# Recognising an exposed helix on a fungal CoA-binding domain protein

An exposed helix poses a problem of shape and solvation. It offers a ridge to cover, and wherever its aromatic side chains lie near polar or charged ones, a partner must bury the former without stranding the latter away from water. The target here, a CoA-binding domain-containing protein from Agaricales, presents such a helix at its C-terminus.

Target sequence: MTVTTSAMEKQEKFLASPFFAVVGVSNDESKWASKVLKWYKDRHLPVTPVHAREKEIQGMRTVRSISDLPNPSQTSISIITAPYVTLSILKQAKGLNVPAIWLQPGSEDELVIKYITENSLSDRVLYGGPCILKEGPRIVNQQLFEETYKHWAM

The starting design is a helical minibinder of 91 residues: NKLLPELMKTFKEILELQDNGPDSEEDMEKLISLMVRLLRLMLKMMKEMSPEKRKRHKKTMKRIVNFVREVAKETGIASEELDELFEELLQ

Computed backbone of the complex, before any changes:
């Protein structure tokens, strides 16, 4: 019997990751992906933008693909790409044992969802509507509360 | 540390008010006072720390300052007192 992880549990697991990456971002500040990257930056979360050509985005050094991340198996990934690109990235992420993946609204279609279910990725991939800009602040702030207590209580 | 329990209580109250939504002028006034109190407690704690401890806690302090800044932005709060505290904590 397979237990399905709730959306809240997947969001919490994602945001507890030691490292983050954002795929689908560019230097166009009007784009949704740039707002997601800024969200990580403003909260001082360790994030790497992924871009095939740009060397720097929002003052942060890029990597060319998720395979170039220093620690892919410790890096959780936000994806803001067209569905056919999302599918390609998911195949790479599975092979790299990426621990958690957050598909922003608009990044999946029926083929992406089929791939997720057929390859046993449902427990580590967030899809179907949740937006990190809406759901993320409460979770990150609660984590900060807990970390502050632990860190300063000694 | 005697100030930590007060800091954590204040922090928790801000989280709870934010989660439930400040629905009234009274809620907004309470939110402002809690944010000021949180930053003043943090400032006092940082000043009482040795330079070594301040360096060790600087990242967490900046995250808490940013948390308050984001709450103020989301709720539309503008306060000279908060601005002064932001500047003092980040210098």
């Amino acid at each position: 019997m397979t237990v399905t992880t709730s959306a809240m549990e997947k969001q919490e697991k994602f945001l507890a990751s030691p490292f983050f990456a954002v795929v689908g971002v560019s230097n166009d500040e009007s784009k949704w992906a740039s707002k997601v990257l800024k969200w990580y930056k403003d909260r001082h979360l360790p994030v790497t933008p992924v871009h095939a050509r740009e060397k720097e985005i929002q003052g942060m050094r890029t990597v060319r693909s998720i395979s170039d991340l220093p620690n892919p198996s410790q890096t959780s990934i936000s994806i803001i790409t067209a569905p056919y690109v999302t599918l390609s990235i998911l195949k790479q992420a599975k092979g790299l044992n990426v621990p958690a993946i957050w598909l922003q609204p608009g990044s999946e279609d029926e083929l992406v969802i089929k791939y997720i279910t057929e390859n046993s990725l449902s427990d580590r991939v967030l899809y179907g509507g949740p937006c990190i800009l809406k759901e993320g602040p409460r979770i990150v702030n609660q984590q900060l509360f807990e970390e502050t207590y632990k860190h300063w209580a000694m | 540390n005697k100030l930590l329990p007060e800091l954590m209580k204040t922090f928790k109250e801000i989280l709870e008010l934010q989660d439930n939504g400040p629905d009234s002028e009274e809620d907004m006034e309470k939110l402002i006072s809690l944010m000021v109190r949180l930053l003043r407690l943090m400032l006092k704690m940082m000043k009482e720390m040795s330079p070594e401890k301040r360096k060790r806690h600087k990242k967490t302090m900046k995250r808490i300052v940013n948390f308050v800044r984001e709450v103020a932005k989301e709720t539309g709060i503008a306060s000279e007192e908060l601005d002064e505290l932001f500047e003092e904590l980040l210098q």

All structures and outcomes below are computed, so each verdict rests on a predicted interface and none on an experiment. Each step edits the binder and is compared with the baseline, the best design up to that point. Edits are carried forward only when a step produces a new baseline.

## The aromatic end of the helix

Step 1 is p.Leu4Tyr + p.Met42Ile. Leu4, in binder helix 1, rests on target Trp152 and Ala153, while Met42, in binder helix 2, meets the same tryptophan. Predicted binding is essentially unchanged. The tyrosine lies against target Tyr149 and Trp152 and hydrogen-bonds to the Tyr149 backbone, but the isoleucine has no lasting contact. A gain and a loss may cancel.

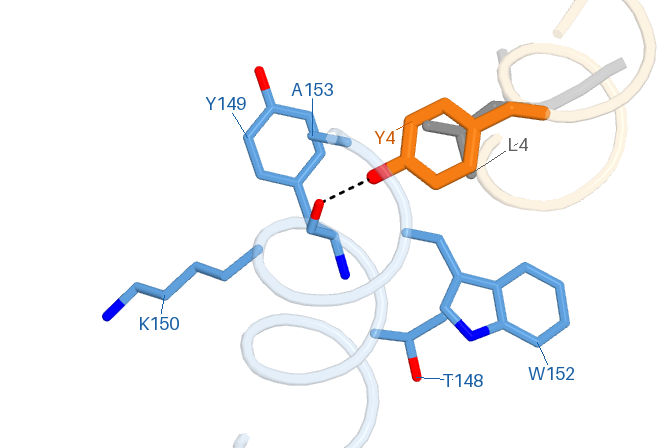
The p.Leu4Tyr edit, with the old side chain in gray, the new one in orange, and target residues including Tyr149 and Trp152 in blue. Throughout, dashed lines are the polar contacts of just the one model drawn; the text goes by what most predictions agree on, which may be fewer bonds.

Step 2 is p.Leu15Met + p.Met61Ile. Binder Leu15, in helix 1, touches target Asn141 and Phe145, and binder Met61, in helix 3, only grazes target Trp152. The pair ranks higher and becomes the baseline. Methionine keeps the leucine's partners, while isoleucine settles against the tryptophan. Firmer packing on the indole is a plausible cause, although the two edits are not separated.

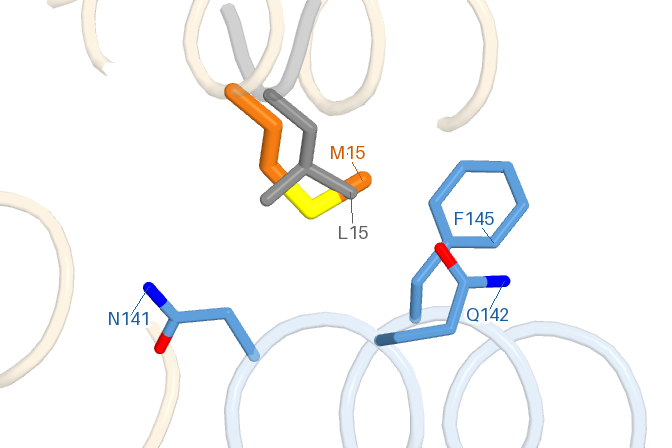
The p.Leu15Met edit beside target Asn141, Gln142 and Phe145.

## The rim at target Asp42 and Arg43

Step 3, p.Glu70Val, replaces a helix 3 glutamate lying close to target Asp42. Predicted affinity is higher, and the edit joins the baseline. Valine leans on target Arg43, and salt bridges form from binder Lys73 to target Asp42 and from binder Glu74 to target Arg43. Removing repulsion between carboxylates probably lets this edge close.

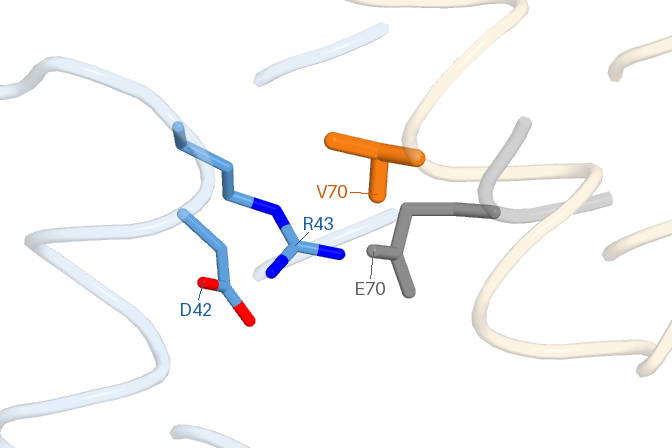
The p.Glu70Val edit beside target Asp42 and Arg43.

## The middle of the helix

Step 4 is p.Phe11Tyr + p.Thr60Asn. Binder Phe11, in helix 1, covers target Leu144 and Phe145, and binder Thr60, in helix 3, meets target Thr148 and Trp152. The pair is predicted to be severely damaging. No reliable binding arrangement emerges. Both edits add polarity to a largely nonpolar contact, so either could incur a desolvation cost.

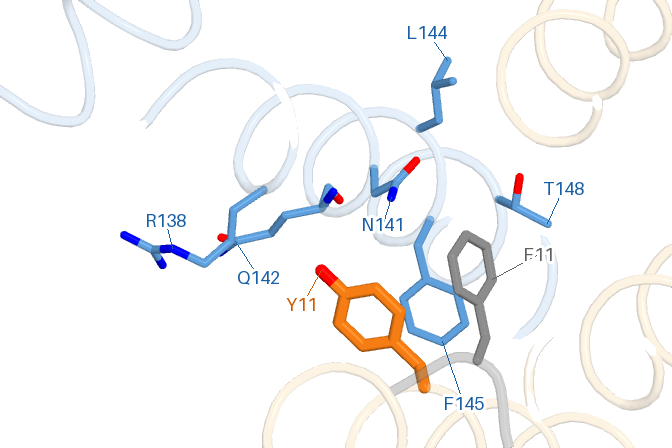
The p.Phe11Tyr edit near target Asn141, Leu144 and Phe145.

Step 5, p.Phe11Leu + p.Phe67Met, changes the same phenylalanine and another, in helix 3, that touches target Asn141 and Leu144. This is predicted to be tolerated, and the baseline stands. The binder shifts, placing leucine on target Phe145, Thr148 and Tyr149, and methionine on target Asn141, Leu144 and Phe145. Nonpolar replacements can apparently repack here without aromatic rings.

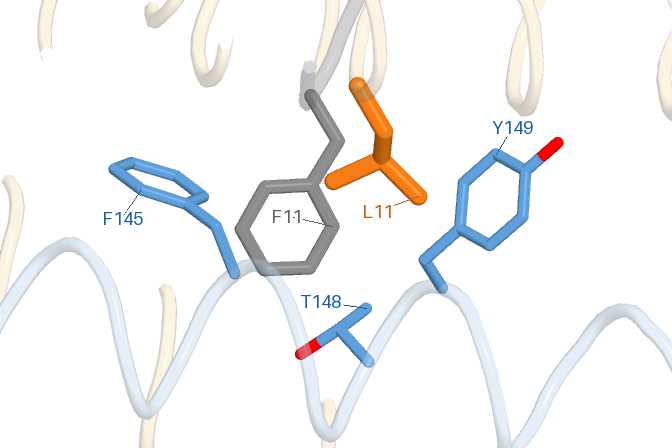
The p.Phe11Leu edit near target Phe145, Thr148 and Tyr149, with the old binder laid onto the new pose.

In step 6, p.Ile64Leu alters a helix 3 residue seated on target Leu144 and Thr148. Predicted binding is reduced. Leucine retains only the Leu144 contact, and binder Leu4 and Lys12 lose touch with target Tyr149 and Phe145, respectively. Because the two side chains are isomers, shape is the likely cause.

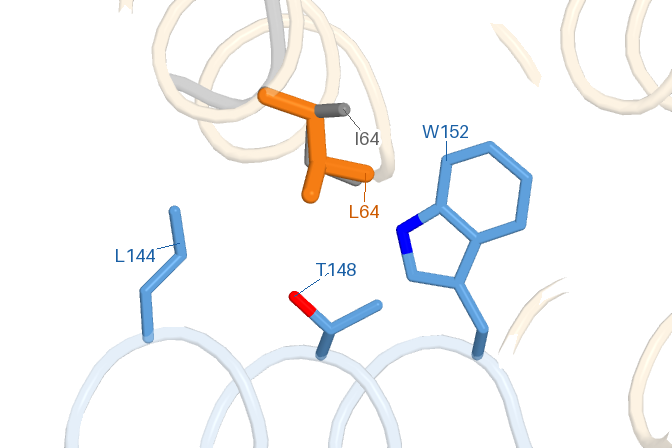
The p.Ile64Leu edit near target Leu144, Thr148 and Trp152.

## The polar flank and adjoining helix face

Step 7 is p.Asp19Met + p.Glu74Arg. Binder Asp19, in helix 1, lies against target Arg138, and binder Glu74, in helix 3, pairs with target Arg43. The variant ranks lower. Methionine still touches Arg138, but the new arginine faces Arg43, and hydrogen bonds to target Asn141 and the Asp42 backbone disappear. Turning attraction into repulsion probably contributes, as may losing the acid near Arg138.

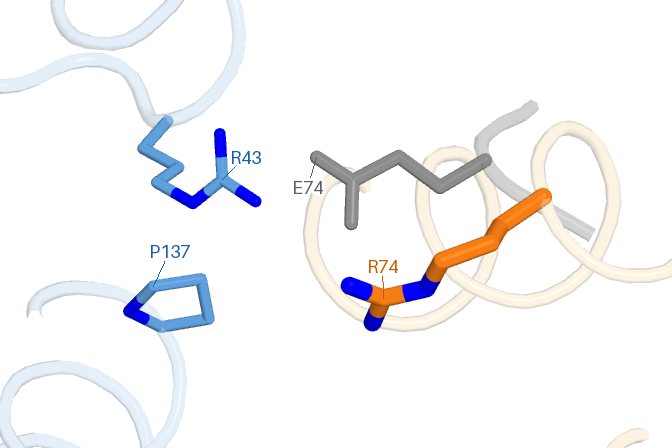
The p.Glu74Arg edit near target Arg43 and Pro137.

Step 8 is p.Ile64Asn + p.Asn66Val. In binder helix 3, Ile64 contacts target Leu144 and Thr148, while Asn66 touches target His44 and hydrogen-bonds to the target's Asp42 backbone. Predicted affinity is far lower. The binder can no longer be placed with confidence. Burying an amide in place of isoleucine is a likely penalty, though valine also lacks the asparagine's hydrogen-bonding group.

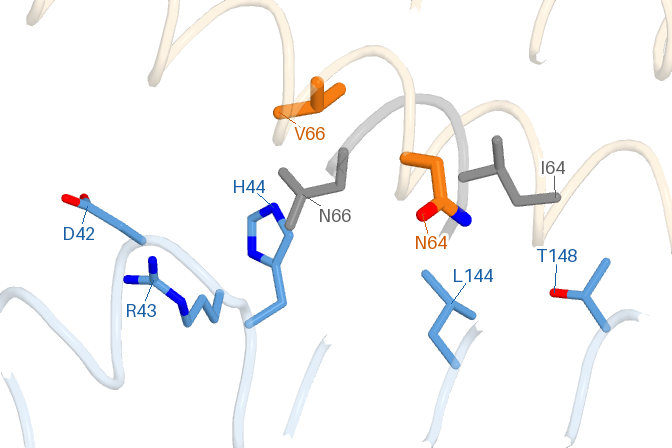
The p.Ile64Asn + p.Asn66Val variant laid onto the earlier pose, near target Asp42, His44, Leu144 and Thr148.

Step 9, p.Thr60Leu + p.Asn66Ala, replaces the threonine on target Thr148 and Trp152, together with that same asparagine beside target Asp42 and His44. Predicted binding is greatly improved, and both edits enter the baseline. Leucine spans target Thr148, His151 and Trp152, and alanine touches target Arg43. Binder Arg63 gains a hydrogen bond to the Arg43 backbone, and binder Asp19 a salt bridge with target Arg138. Broader nonpolar coverage and a less crowded flank may both help.

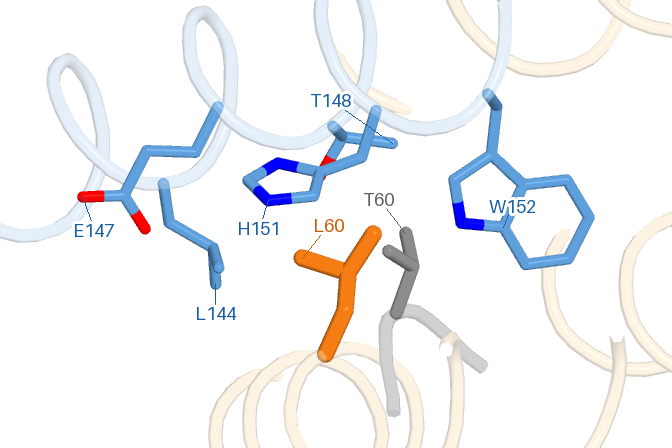
The p.Thr60Leu edit near target Thr148, His151 and Trp152.

Step 10, p.Arg63Glu, reverses the charge of the helix 3 residue that bonds to the backbone of target Arg43 and lies along target His44 and Leu144. The design ranks far lower. Glutamate merely brushes Leu144, and the salt bridge to target Arg138 is lost too. A shorter side chain that cannot donate the hydrogen bond probably fails to tie the two target segments together.

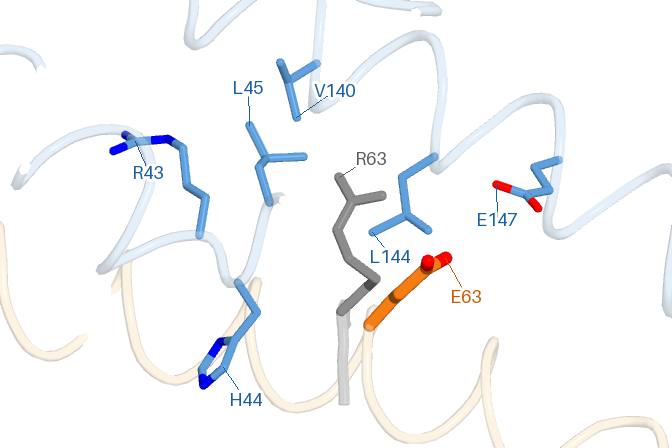
The p.Arg63Glu edit near target Arg43, His44, Leu144 and Glu147.

## The ridge from target Asn141 to Ala153

Step 11 is p.Leu4Phe + p.Ile64Leu. Binder Leu4 now touches target Tyr149, Trp152 and Ala153, and binder Ile64 still sits on target Leu144 and Thr148. Predicted binding is sharply reduced. Phenylalanine gives up Ala153, and leucine again misses Thr148. Step 6 casts suspicion on the change at position 64, but this pair cannot apportion the loss.

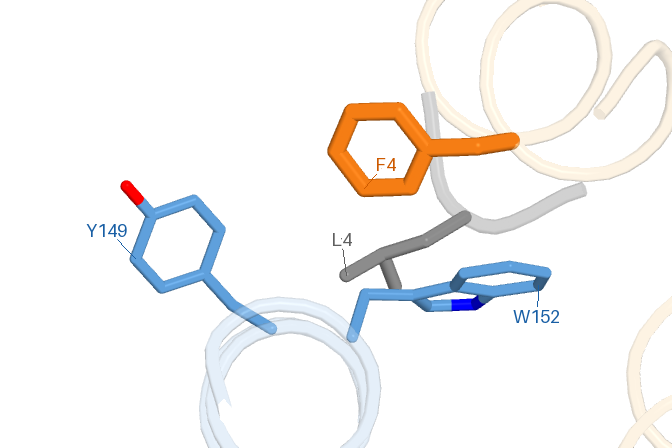
The p.Leu4Phe edit near target Tyr149 and Trp152, with the old binder laid onto the new pose.

Step 12 is p.Met8Arg + p.Arg63Phe. Binder Met8, in helix 1, nestles among target Phe145, Thr148 and Tyr149, while binder Arg63 links target Arg43, His44 and Leu144. The combination is predicted to be highly damaging, and it yields no trustworthy model of the complex. A charge in a nonpolar niche, the loss of a hydrogen-bond donor, or both could be responsible.

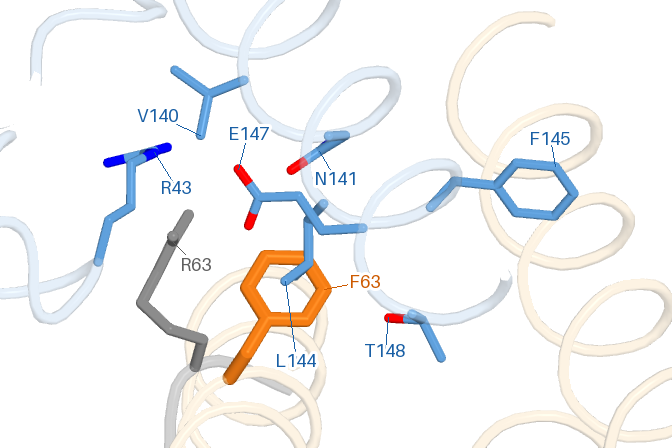
The p.Arg63Phe edit near target Arg43, Leu144 and Glu147, with the variant laid onto the earlier pose.

Step 13, p.Leu4Phe + p.Phe67Met, changes the leucine on target Tyr149, Trp152 and Ala153 and the ring on target Asn141 and Leu144. The variant ranks about level with the baseline. The new phenylalanine keeps the leucine's partners, whereas methionine only skims Asn141 and Leu144. Close packing at binder position 67 seems dispensable in this setting.

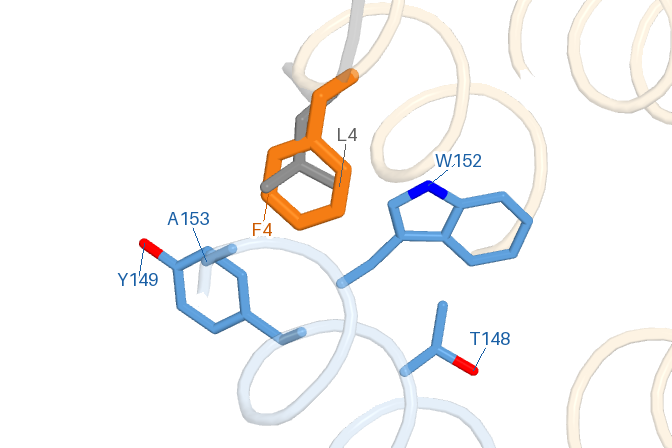
The p.Leu4Phe edit beside target Tyr149, Trp152 and Ala153.

In step 14, p.Lys12Gln neutralises a helix 1 residue resting on target Phe145. Predicted affinity is about the same. Glutamine touches the same ring, which suggests that the contact does not depend on charge.

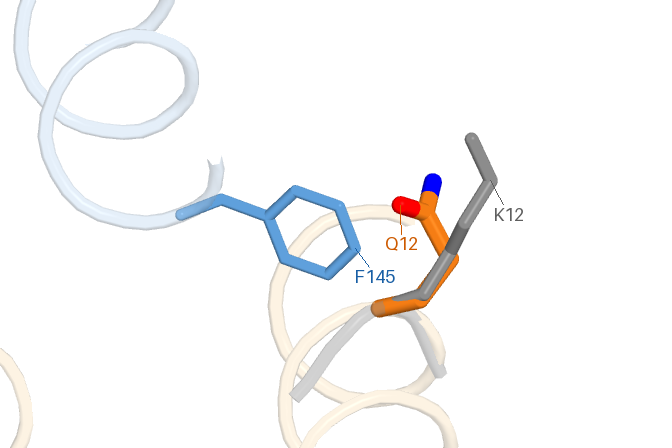
The p.Lys12Gln edit beside target Phe145.

Step 15, p.Ile61Phe, enlarges a helix 3 side chain that presses on target Trp152. Predicted affinity is much lower. Phenylalanine finds no stable partner, the binder shifts, and binder Arg63 loses its hydrogen bond. The ring may be too bulky for a space that accepts methionine or isoleucine.

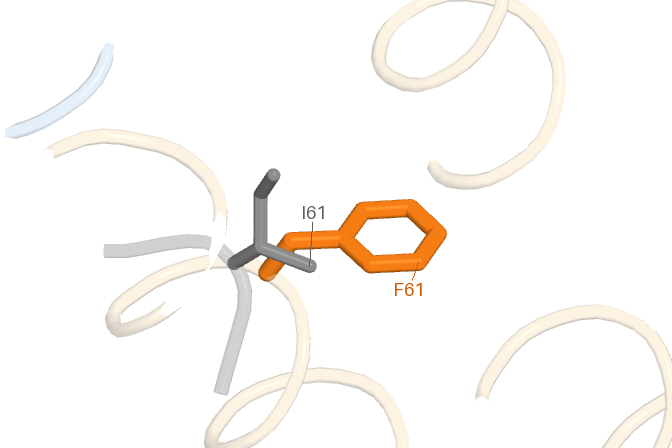
The p.Ile61Phe edit, with the old binder laid onto the new pose.

Step 16 is p.Leu7Ile + p.Met8Ile. In binder helix 1, Leu7 scarcely reaches target Thr148, and Met8 contacts target Phe145, Thr148 and Tyr149. The pair is predicted to be damaging. Binder Ile7 reaches target Trp152 and Ile8 keeps the methionine's partners, but binder Leu4 parts from target Tyr149, and binder Leu60 from target His151. These mixed changes do not clearly explain the result.

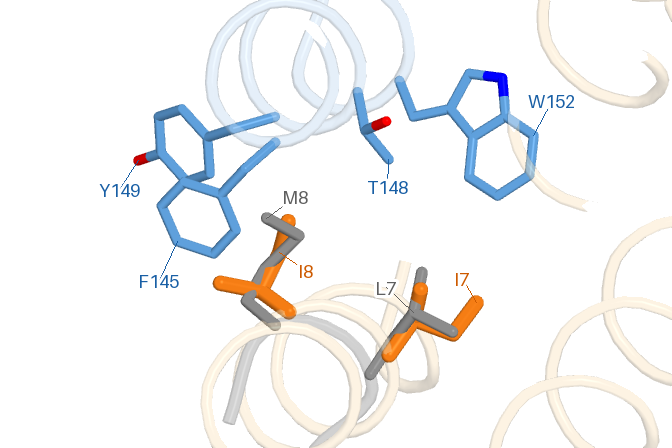
The p.Leu7Ile + p.Met8Ile edits near target Phe145, Thr148, Tyr149 and Trp152.

Step 17 makes p.Leu4Phe alone, at the contact with target Tyr149, Trp152 and Ala153. It is predicted to be tolerated, leaving the baseline in place. The ring keeps those partners, which suggests that the loss in step 11 comes from p.Ile64Leu or from the combination.

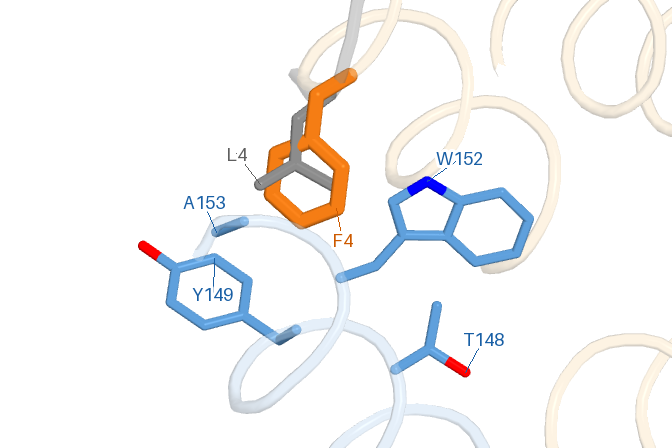
The p.Leu4Phe edit near target Thr148, Tyr149, Trp152 and Ala153.

## The whole interface

The best design is the baseline from step 9, carrying p.Leu15Met + p.Thr60Leu + p.Met61Ile + p.Asn66Ala + p.Glu70Val. It ranks far higher than the starting design, and its interface is predicted with confidence.

Final sequence: NKLLPELMKTFKEIMELQDNGPDSEEDMEKLISLMVRLLRLMLKMMKEMSPEKRKRHKKLIKRIVAFVRVVAKETGIASEELDELFEELLQ

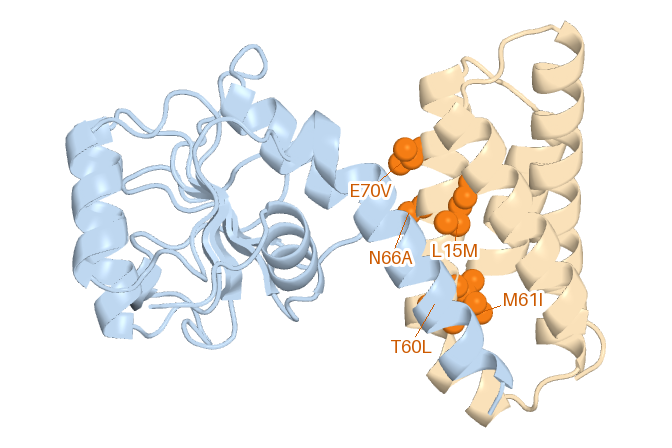
The final complex, with the target in pale blue, the binder in pale orange and the side chains that differ from the start as orange spheres.

The predictions favor a fitted nonpolar cover over target Leu144, Phe145, Thr148, Tyr149 and Trp152. Binder Met8, Phe11, Met15, Leu60, Ile61 and Ile64 supply much of it, with isoleucine the preferred shape among those tried at positions 61 and 64. Binder positions 4, 12 and 67 are more permissive, and position 11 accepts leucine alongside methionine at 67.

Along the flank, the predictions favor arginine at binder position 63 to reach the target backbone, small nonpolar residues at 66 and 70, and acids at 19 and 74 facing target Arg138 and Arg43. They disfavor variants that put polar or charged groups into the nonpolar cover, a bulky ring at position 61, leucine at 64, or like charges opposite target Asp42 and Arg43.